# Redesigning an antibody against a carboxymuconolactone decarboxylase-like protein

The starting design was an antibody Fv, a pair of heavy and light variable domains, modelled against a carboxymuconolactone decarboxylase-like domain-containing protein from Alphaproteobacteria. However plausible they look, all structures and binding effects here were computed, not measured.

Target sequence: MVDADRAQKGRETFRSVIGRDLPERAPSPFTDAARDFVFAEVWSRPGLDRRSRLWITLSCVAAAGAPTAIRTYLHAALDSGEVTMEELREFVLQFAVFQGFPKAAEIEQALHAVAAERG

Starting design: VH: QVQLQQSGAELVKPGASVKLSCKASGYTYTNNFFHWVKQRPGQGLEWIGEIQTRNGKVNYNQIFEGKATLTVDKSSTTAYLQLSSLTSEDSAVYYCARDFRALRKFNYWGQGTSVTVSS VL: DIVMTQSPSSLTVTAGEKVTMTCKSSQSLLSKYRNINFLTWYQQIPGQPPKLLIYWASIRHSGVPDRFTGSGSGTDFTLTISSVQAEDLAVYYCQNGLSSPYTFGVGTKLELK

The two are predicted to dock like this:
Amino acid sequence: MVDADRAQKGRETFRSVIGRDLPERAPSPFTDAARDFVFAEVWSRPGLDRRSRLWITLSCVAAAGAPTAIRTYLHAALDSGEVTMEELREFVLQFAVFQGFPKAAEIEQALHAVAAERG
Amino acid sequence: QVQLQQSGAELVKPGASVKLSCKASGYTYTNNFFHWVKQRPGQGLEWIGEIQTRNGKVNYNQIFEGKATLTVDKSSTTAYLQLSSLTSEDSAVYYCARDFRALRKFNYWGQGTSVTVSS
Amino acid sequence: DIVMTQSPSSLTVTAGEKVTMTCKSSQSLLSKYRNINFLTWYQQIPGQPPKLLIYWASIRHSGVPDRFTGSGSGTDFTLTISSVQAEDLAVYYCQNGLSSPYTFGVGTKLELK
């Protein structure tokens, strides 16, 4: 019961944050923690609003240079209605100041690809 | 928990204007998308338009341009629908609804406000 | 504007029967980059506001009974009620969620004998 309730909460929160269904994959400690802790607990906590959590997450995945996560969260931020394309352009510039222009160029390129995919 | 409370029934004369309200409570997002929907007696649902609380940006169904004006009071989380130059065709129940933008569904609805235009 | 066409306009059935109603959009409701059909079904009981039943064409909203099933893709969508109950007497609306204006179908009225 408790585990089933947490898993359902994780799927629902994943949909609202990412804008997609959580992929069906073989269970693992990693995928269980993502569903049952990251989405079911952390993203649902009231202490920071959704927009703030998106900006923190974008900054972290961009700094890590994780291309799949970068694309995922750029789309998620736009789909949420919490973040605009114009704000993401400002984000790239801000990021460049503190993380360096070469790394920020990768984020700029990812943002361009995201814009093209969204038409 | 999100709740939408709408203002009370209106009885108005042709040619007048009326302003309906929809107050939201229990929210978790910094930007809210309020929708207004018209339903004439015994008829289906017509989407009037949407408004964002963060920037007041409005998106109208073209058939309601000039008839409907959407505004919002960000501080009280209240959306407004103003109907101008009222005719008998404007006699209807008017609903407010809210979507989670990433999900694109109206999961919260107000109770509706009846507007009756009579001579 | 995306036009939503529902059929039939009304259905009269006996409690316990299976009911199928359709919704057709004038343009595909499939978001290619998200791979999601933005088609939503609502139930409206007389005298009440509409209530969300199904979103993304096939996902039941929390608390919606298992007898309600949404299916379809692209332009053709179906709502099925596997065993109609007395409380299912309502009008059922589909809605375009892909792009503004977020138009509704005219509805399918479900009546019981």

Numbering runs sequentially along each chain. Antibody residues are labelled heavy or light, and all others belong to the target.

The heavy chain gathered around a target loop containing Gly81 and Glu82, where heavy Arg54 formed a salt bridge. Heavy Tyr29 reached Arg50, while heavy Leu103 rested on helical Arg15 and Ser16. Light Tyr55, light Trp56 and light Ile59 also met Arg15, and light Tyr33 and light Arg34 converged on Asp79. Each mutant was compared with the parent sequence, meaning the best design up to that point.

1. The first mutant changed heavy asparagine 31 to threonine and heavy asparagine 55 to aspartate. The former, in CDR-H1, had hydrogen-bonded to the Gly81 backbone; the latter had no steady partner. The modelled interface improved, and both substitutions were kept. Neither new residue held a contact, but heavy Tyr29 gained Ser44 and heavy Asn32 gained Glu82, suggesting that the loop had resettled.

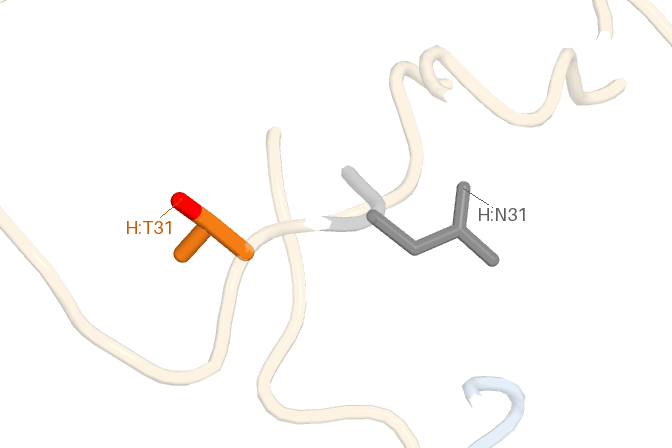
Heavy asparagine 31 to threonine, with the old binder overlaid on the new pose, old side chain gray and new orange; target residues, elsewhere blue, are too distant to appear. Here and below, any dashes link polar atoms that lie close in one sampled model; the text counts only contacts that most of the models share.

2. Heavy tyrosine 27 went to phenylalanine and heavy tyrosine 29 to isoleucine. The first had rested on Pro46, while the second touched Ser44 and Arg50 and hydrogen-bonded to Thr13. The modelled interface deteriorated sharply, leaving no reliable placement for the antibody. Losing the hydroxyls or the second ring may have mattered.

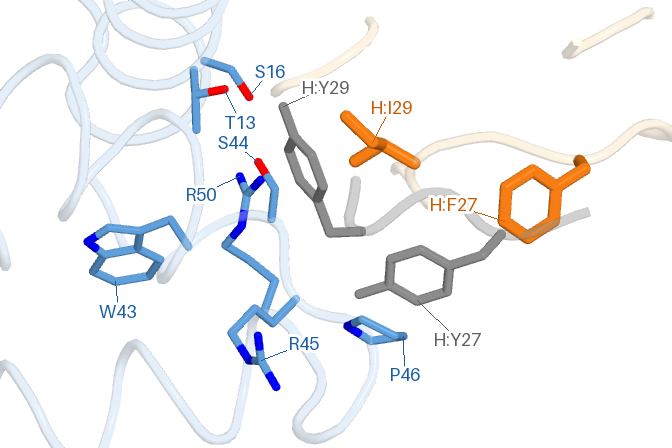
Heavy tyrosine 27 to phenylalanine and tyrosine 29 to isoleucine, with Thr13, Ser44, Pro46 and Arg50.

3. Heavy leucine 103 to alanine was paired with light serine 62 to glutamine. The leucine had lain against Arg15 and Ser16, whereas the serine only grazed Gln8 and Glu12. A large deterioration of the modelled interface followed, and the pose became uncertain. Lost leucine packing was a plausible cause, though not an isolated one.

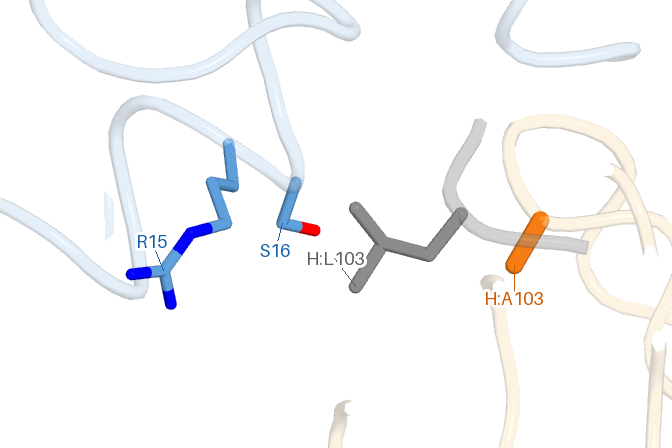
Heavy leucine 103 to alanine, beside Arg15 and Ser16.

4. In CDR-H3, heavy phenylalanine 100 to aspartate replaced a ring that just brushed Ser16. This improved the modelled interface and entered the parent sequence. The aspartate hydrogen-bonded to Ser16, so a small acceptor probably suited this polar spot better than a loosely placed hydrophobic ring.

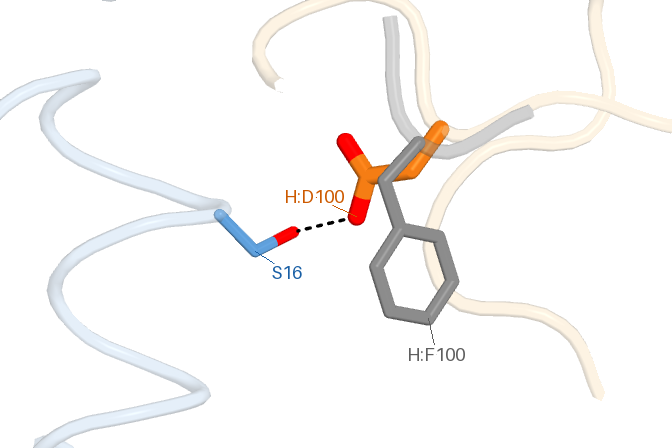
Heavy phenylalanine 100 to aspartate, beside Ser16.

5. Heavy leucine 103 to phenylalanine enlarged the side chain lying on Arg15 and Ser16. The modelled interface deteriorated greatly. The ring kept both partners and added Glu12, but heavy Ala102 lost its backbone hydrogen bond to Asp79. The extra bulk may have displaced the loop.

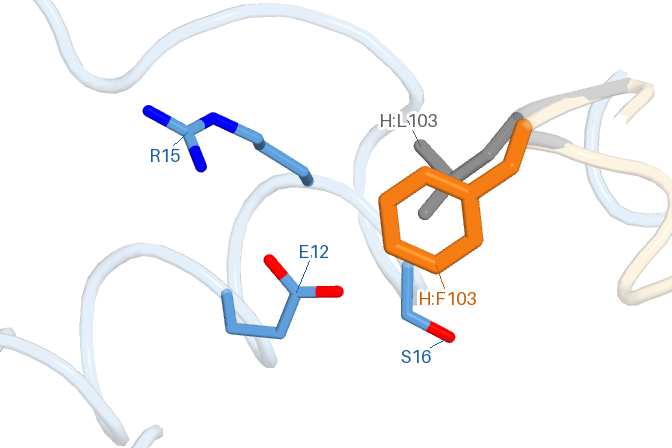
Heavy leucine 103 to phenylalanine, with Glu12, Arg15 and Ser16.

6. This mutant combined heavy arginine 54 to tyrosine, heavy arginine 101 to serine, light tyrosine 55 to glutamine and light tryptophan 56 to asparagine. Between them, the arginines had contacted Arg51, Glu82 and Ser80, and the aromatics Arg15, Gly19 and Arg20. Severe deterioration left the modelled interface without a dependable pose, perhaps because both chains gave up contact residues at once.

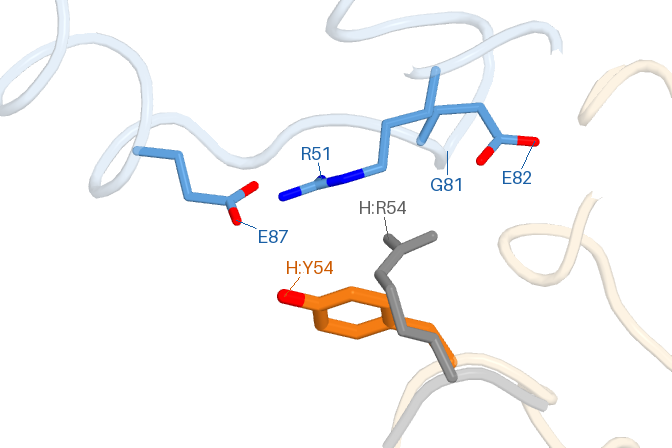
Heavy arginine 54 to tyrosine, overlaid on the earlier pose near Arg51, Gly81 and Glu82.

7. Heavy phenylalanine 33, which skimmed Gly81, went to aspartate, and heavy arginine 101, which leaned on Ser80, to glycine. The modelled interface deteriorated markedly. The aspartate found no partner, the glycine hardly reached Ser80, and hydrogen bonds from other heavy residues to the Asp79 and Glu82 backbones disappeared. Added flexibility or a negative charge near this acidic stretch could have been responsible.

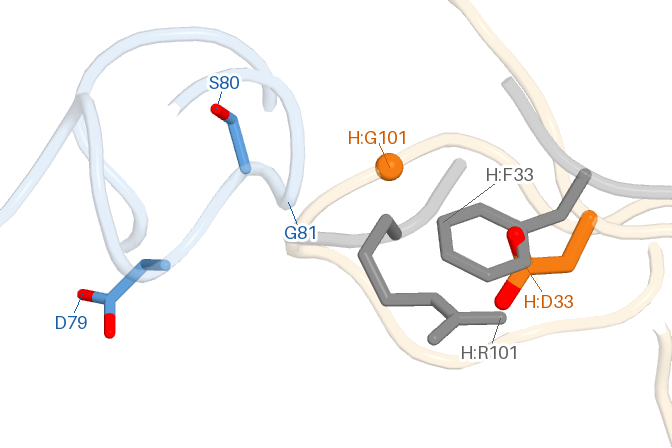
Heavy phenylalanine 33 to aspartate and arginine 101 to glycine, with Asp79, Ser80 and Gly81.

8. Heavy tyrosine 29 to asparagine came with light tryptophan 56 to glutamate. The tyrosine had touched Ser44 and Arg50, and the tryptophan had covered Arg15, Gly19 and Arg20. The result was a steep deterioration of the modelled interface. The asparagine hydrogen-bonded to the Trp43 and Arg50 backbones and the glutamate formed a salt bridge with Arg15, but light Tyr55 lost its hydrogen bond there. New polar contacts apparently could not replace broad aromatic packing.

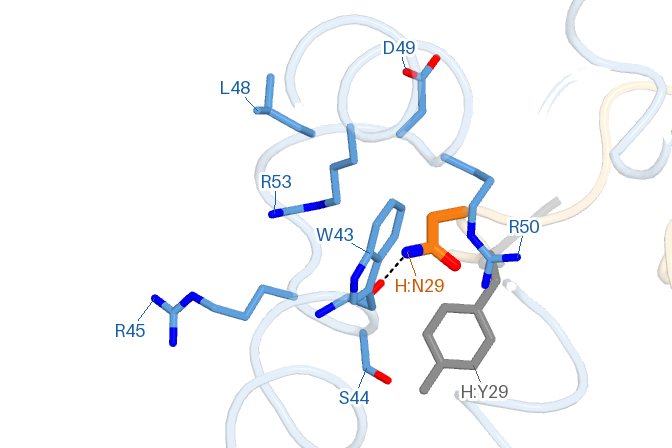
Heavy tyrosine 29 to asparagine, among Trp43, Ser44, Asp49 and Arg50.

9. Next came heavy valine 58 to isoleucine, heavy lysine 105 to alanine, light serine 31 to leucine and light serine 99 to lysine, all at positions without lasting target contacts. The modelled interface improved, so all four were carried forward. None engaged the target, although heavy Thr30 now met Arg50 and heavy Ala102 met Ser16. The benefit was presumably indirect and could not be assigned to one substitution.

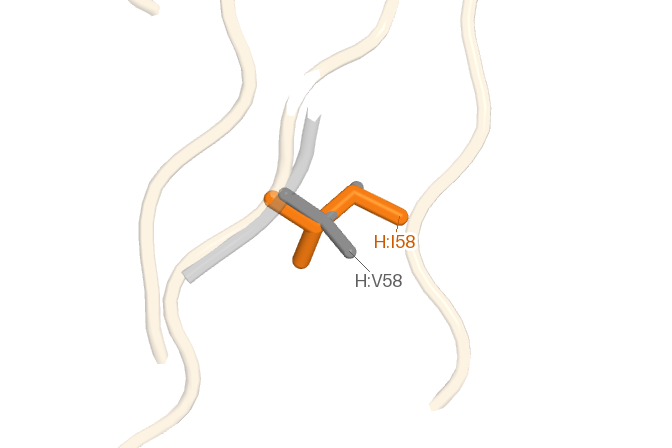
Heavy valine 58 to isoleucine, with no target residue near enough to draw.

10. Heavy tyrosine 27 to asparagine and heavy tyrosine 29 to phenylalanine joined light arginine 34 to serine and light isoleucine 59 to valine. The tyrosines had lined the stretch from Pro46 to Arg50, the arginine had held Gly19, Arg20 and Asp79, and the isoleucine had touched Arg15. The modelled interface deteriorated badly. Both heavy positions still made contacts, but the serine made no steady ones and the valine scarcely reached Arg15. The lost Asp79 salt bridge was one likely contributor.

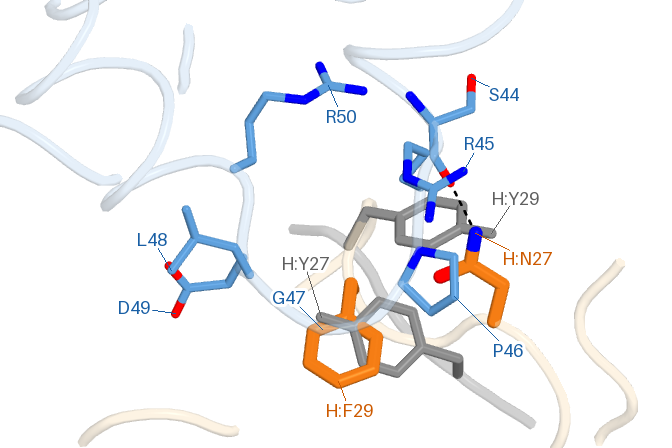
Heavy tyrosine 27 to asparagine and tyrosine 29 to phenylalanine, along Ser44 to Arg50.

11. The substitutions here were heavy asparagine 32 to leucine, heavy glutamine 52 to asparagine, light asparagine 35 to glycine and light leucine 98 to tyrosine. Only the glutamine had even brushed the target, at Gly81. The modelled interface held about level, and the parent sequence stayed. Heavy Leu32 settled against Gly81, possibly offsetting contacts its neighbours lost with Arg50 and Glu82.

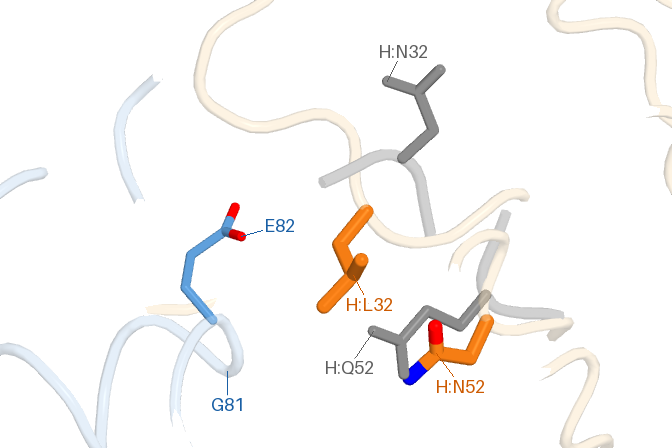
Heavy asparagine 32 to leucine and glutamine 52 to asparagine, near Gly81 and Glu82.

12. Heavy arginine 54 to tyrosine accompanied heavy aspartate 100 to serine. The arginine had paired with Glu82 while lying against the like-charged Arg51, and the aspartate had hydrogen-bonded to Ser16. The modelled interface deteriorated. The tyrosine hydrogen-bonded to Arg51, but the salt bridge and the Ser16 bond were gone, which seemingly outweighed any relief from repulsion.

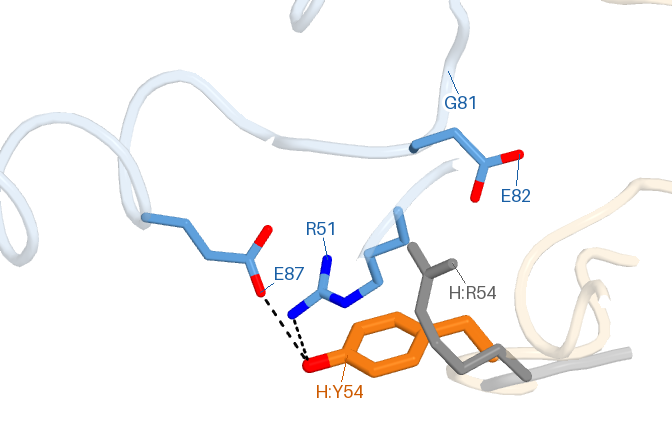
Heavy arginine 54 to tyrosine, with Arg51, Gly81 and Glu82.

13. Heavy tyrosines 27 and 29 and light tyrosine 33 all went to glycine, and light arginine 34 to isoleucine. The heavy pair had bonded to backbone between Gly47 and Arg50, while the light pair gripped Asp79 and nearby residues including Arg20 and Arg118. The modelled interface deteriorated drastically, and no trustworthy pose emerged. Stripping side chains from two patches probably left too little to position the antibody.

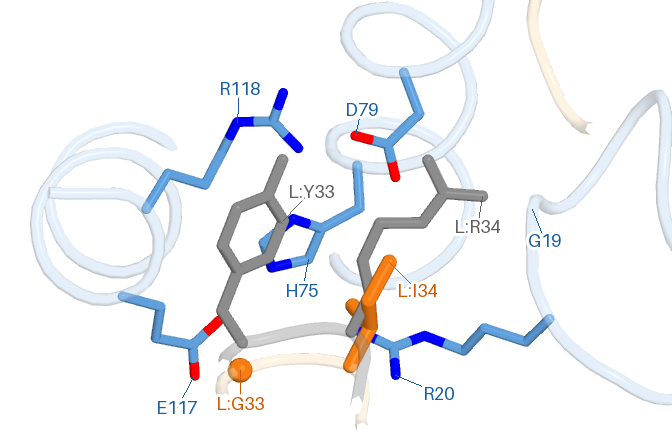
Light tyrosine 33 to glycine and arginine 34 to isoleucine, overlaid on the earlier pose near Gly19, Arg20, Asp79 and Arg118.

14. Light tyrosine 33 to asparagine was tested alone. The tyrosine had nestled against His75, Glu117 and Arg118 and hydrogen-bonded to Arg20, Asp79 and Arg118. This substitution caused a major deterioration of the modelled interface. The asparagine managed only a bond to the Glu117 backbone, and was likely too short to span the site.

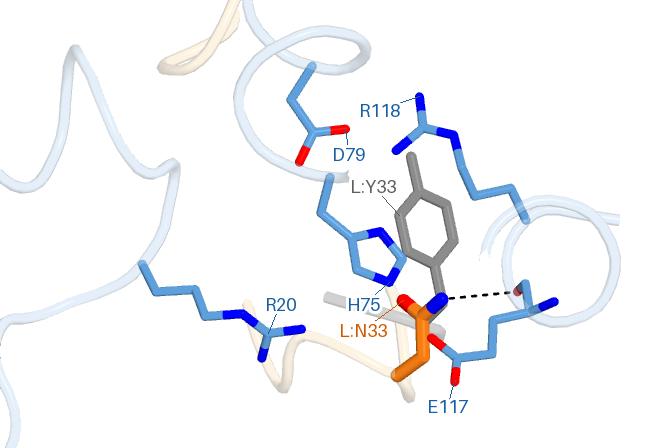
Light tyrosine 33 to asparagine, with His75, Asp79, Glu117 and Arg118.

15. Heavy aspartate 99 to glutamate lengthened a CDR-H3 side chain that had no steady target partner. The modelled interface improved, and the substitution was retained. The glutamate also stayed off the target, while heavy Phe33 regained Gly81 and light Arg34 lost a bond to Arg20. These contacts did not clearly explain the gain.

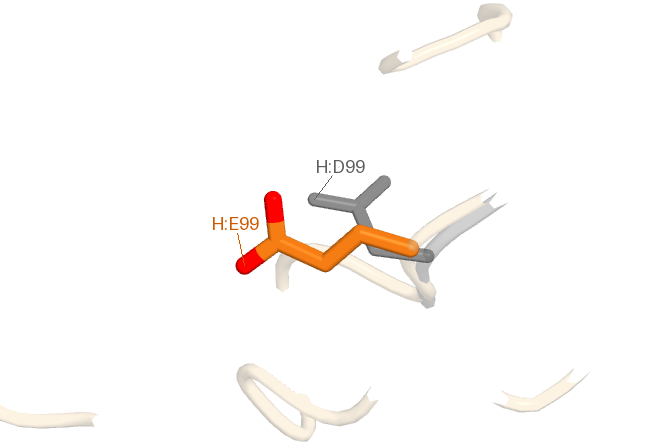
Heavy aspartate 99 to glutamate, with no target residue close enough to show.

16. Heavy arginine 54 to phenylalanine was combined with light tyrosine 33 to glycine, light isoleucine 36 to phenylalanine and light tyrosine 55 to arginine. In order, their main partners had been Arg51, Gly81 and Glu82; Asp79, Glu117 and Arg118; Gly19, faintly; and Arg15. The modelled interface deteriorated severely, with no convincing pose. Removing light Tyr33 probably contributed, as might placing a positive charge beside Arg15.

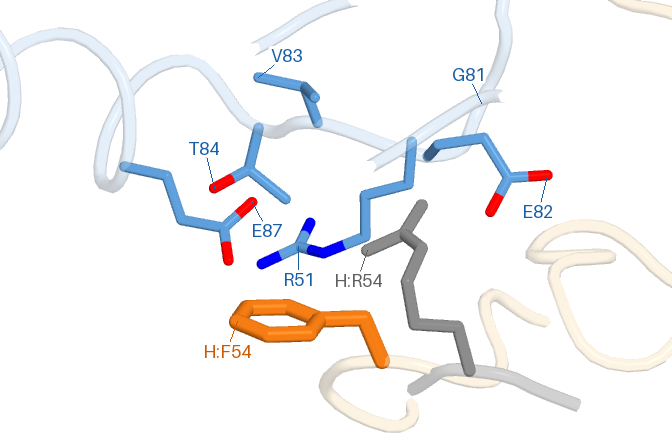
Heavy arginine 54 to phenylalanine, near Arg51, Gly81 and Glu82.

The best design was mutant 15, whose modelled interface was confidently predicted and greatly improved over the start. It carried the new heavy residues Thr31, Asp55, Ile58, Glu99, Asp100 and Ala105, and the new light residues Leu31 and Lys99.

Final design: VH: QVQLQQSGAELVKPGASVKLSCKASGYTYTTNFFHWVKQRPGQGLEWIGEIQTRDGKINYNQIFEGKATLTVDKSSTTAYLQLSSLTSEDSAVYYCAREDRALRAFNYWGQGTSVTVSS VL: DIVMTQSPSSLTVTAGEKVTMTCKSSQSLLLKYRNINFLTWYQQIPGQPPKLLIYWASIRHSGVPDRFTGSGSGTDFTLTISSVQAEDLAVYYCQNGLKSPYTFGVGTKLELK

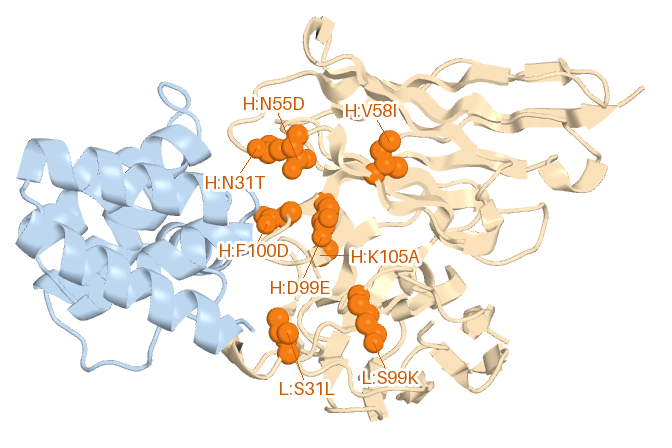
The final complex, with the target pale blue, the binder pale orange and side chains that differ from the start as orange spheres.

For this target, the predictions favored tyrosine at light 33 to span Asp79 and Arg118, a medium-sized aliphatic leucine at heavy 103 against Arg15, and aspartate at heavy 100 to hydrogen-bond with Ser16. Single substitutions supported each of these. With less certainty, combined substitutions favored tyrosines at heavy 27 and 29, aromatics at light 55 and 56 around Arg15, and arginines at light 34, heavy 101 and heavy 54 facing the stretch from Asp79 to Glu82.

The predictions argued against shrinking the contacting aromatics, trading their packing for polar bonds, or crowding heavy 103. Most of the retained substitutions lay outside direct contact, so the favored approach was to preserve these anchors and adjust the residues around them.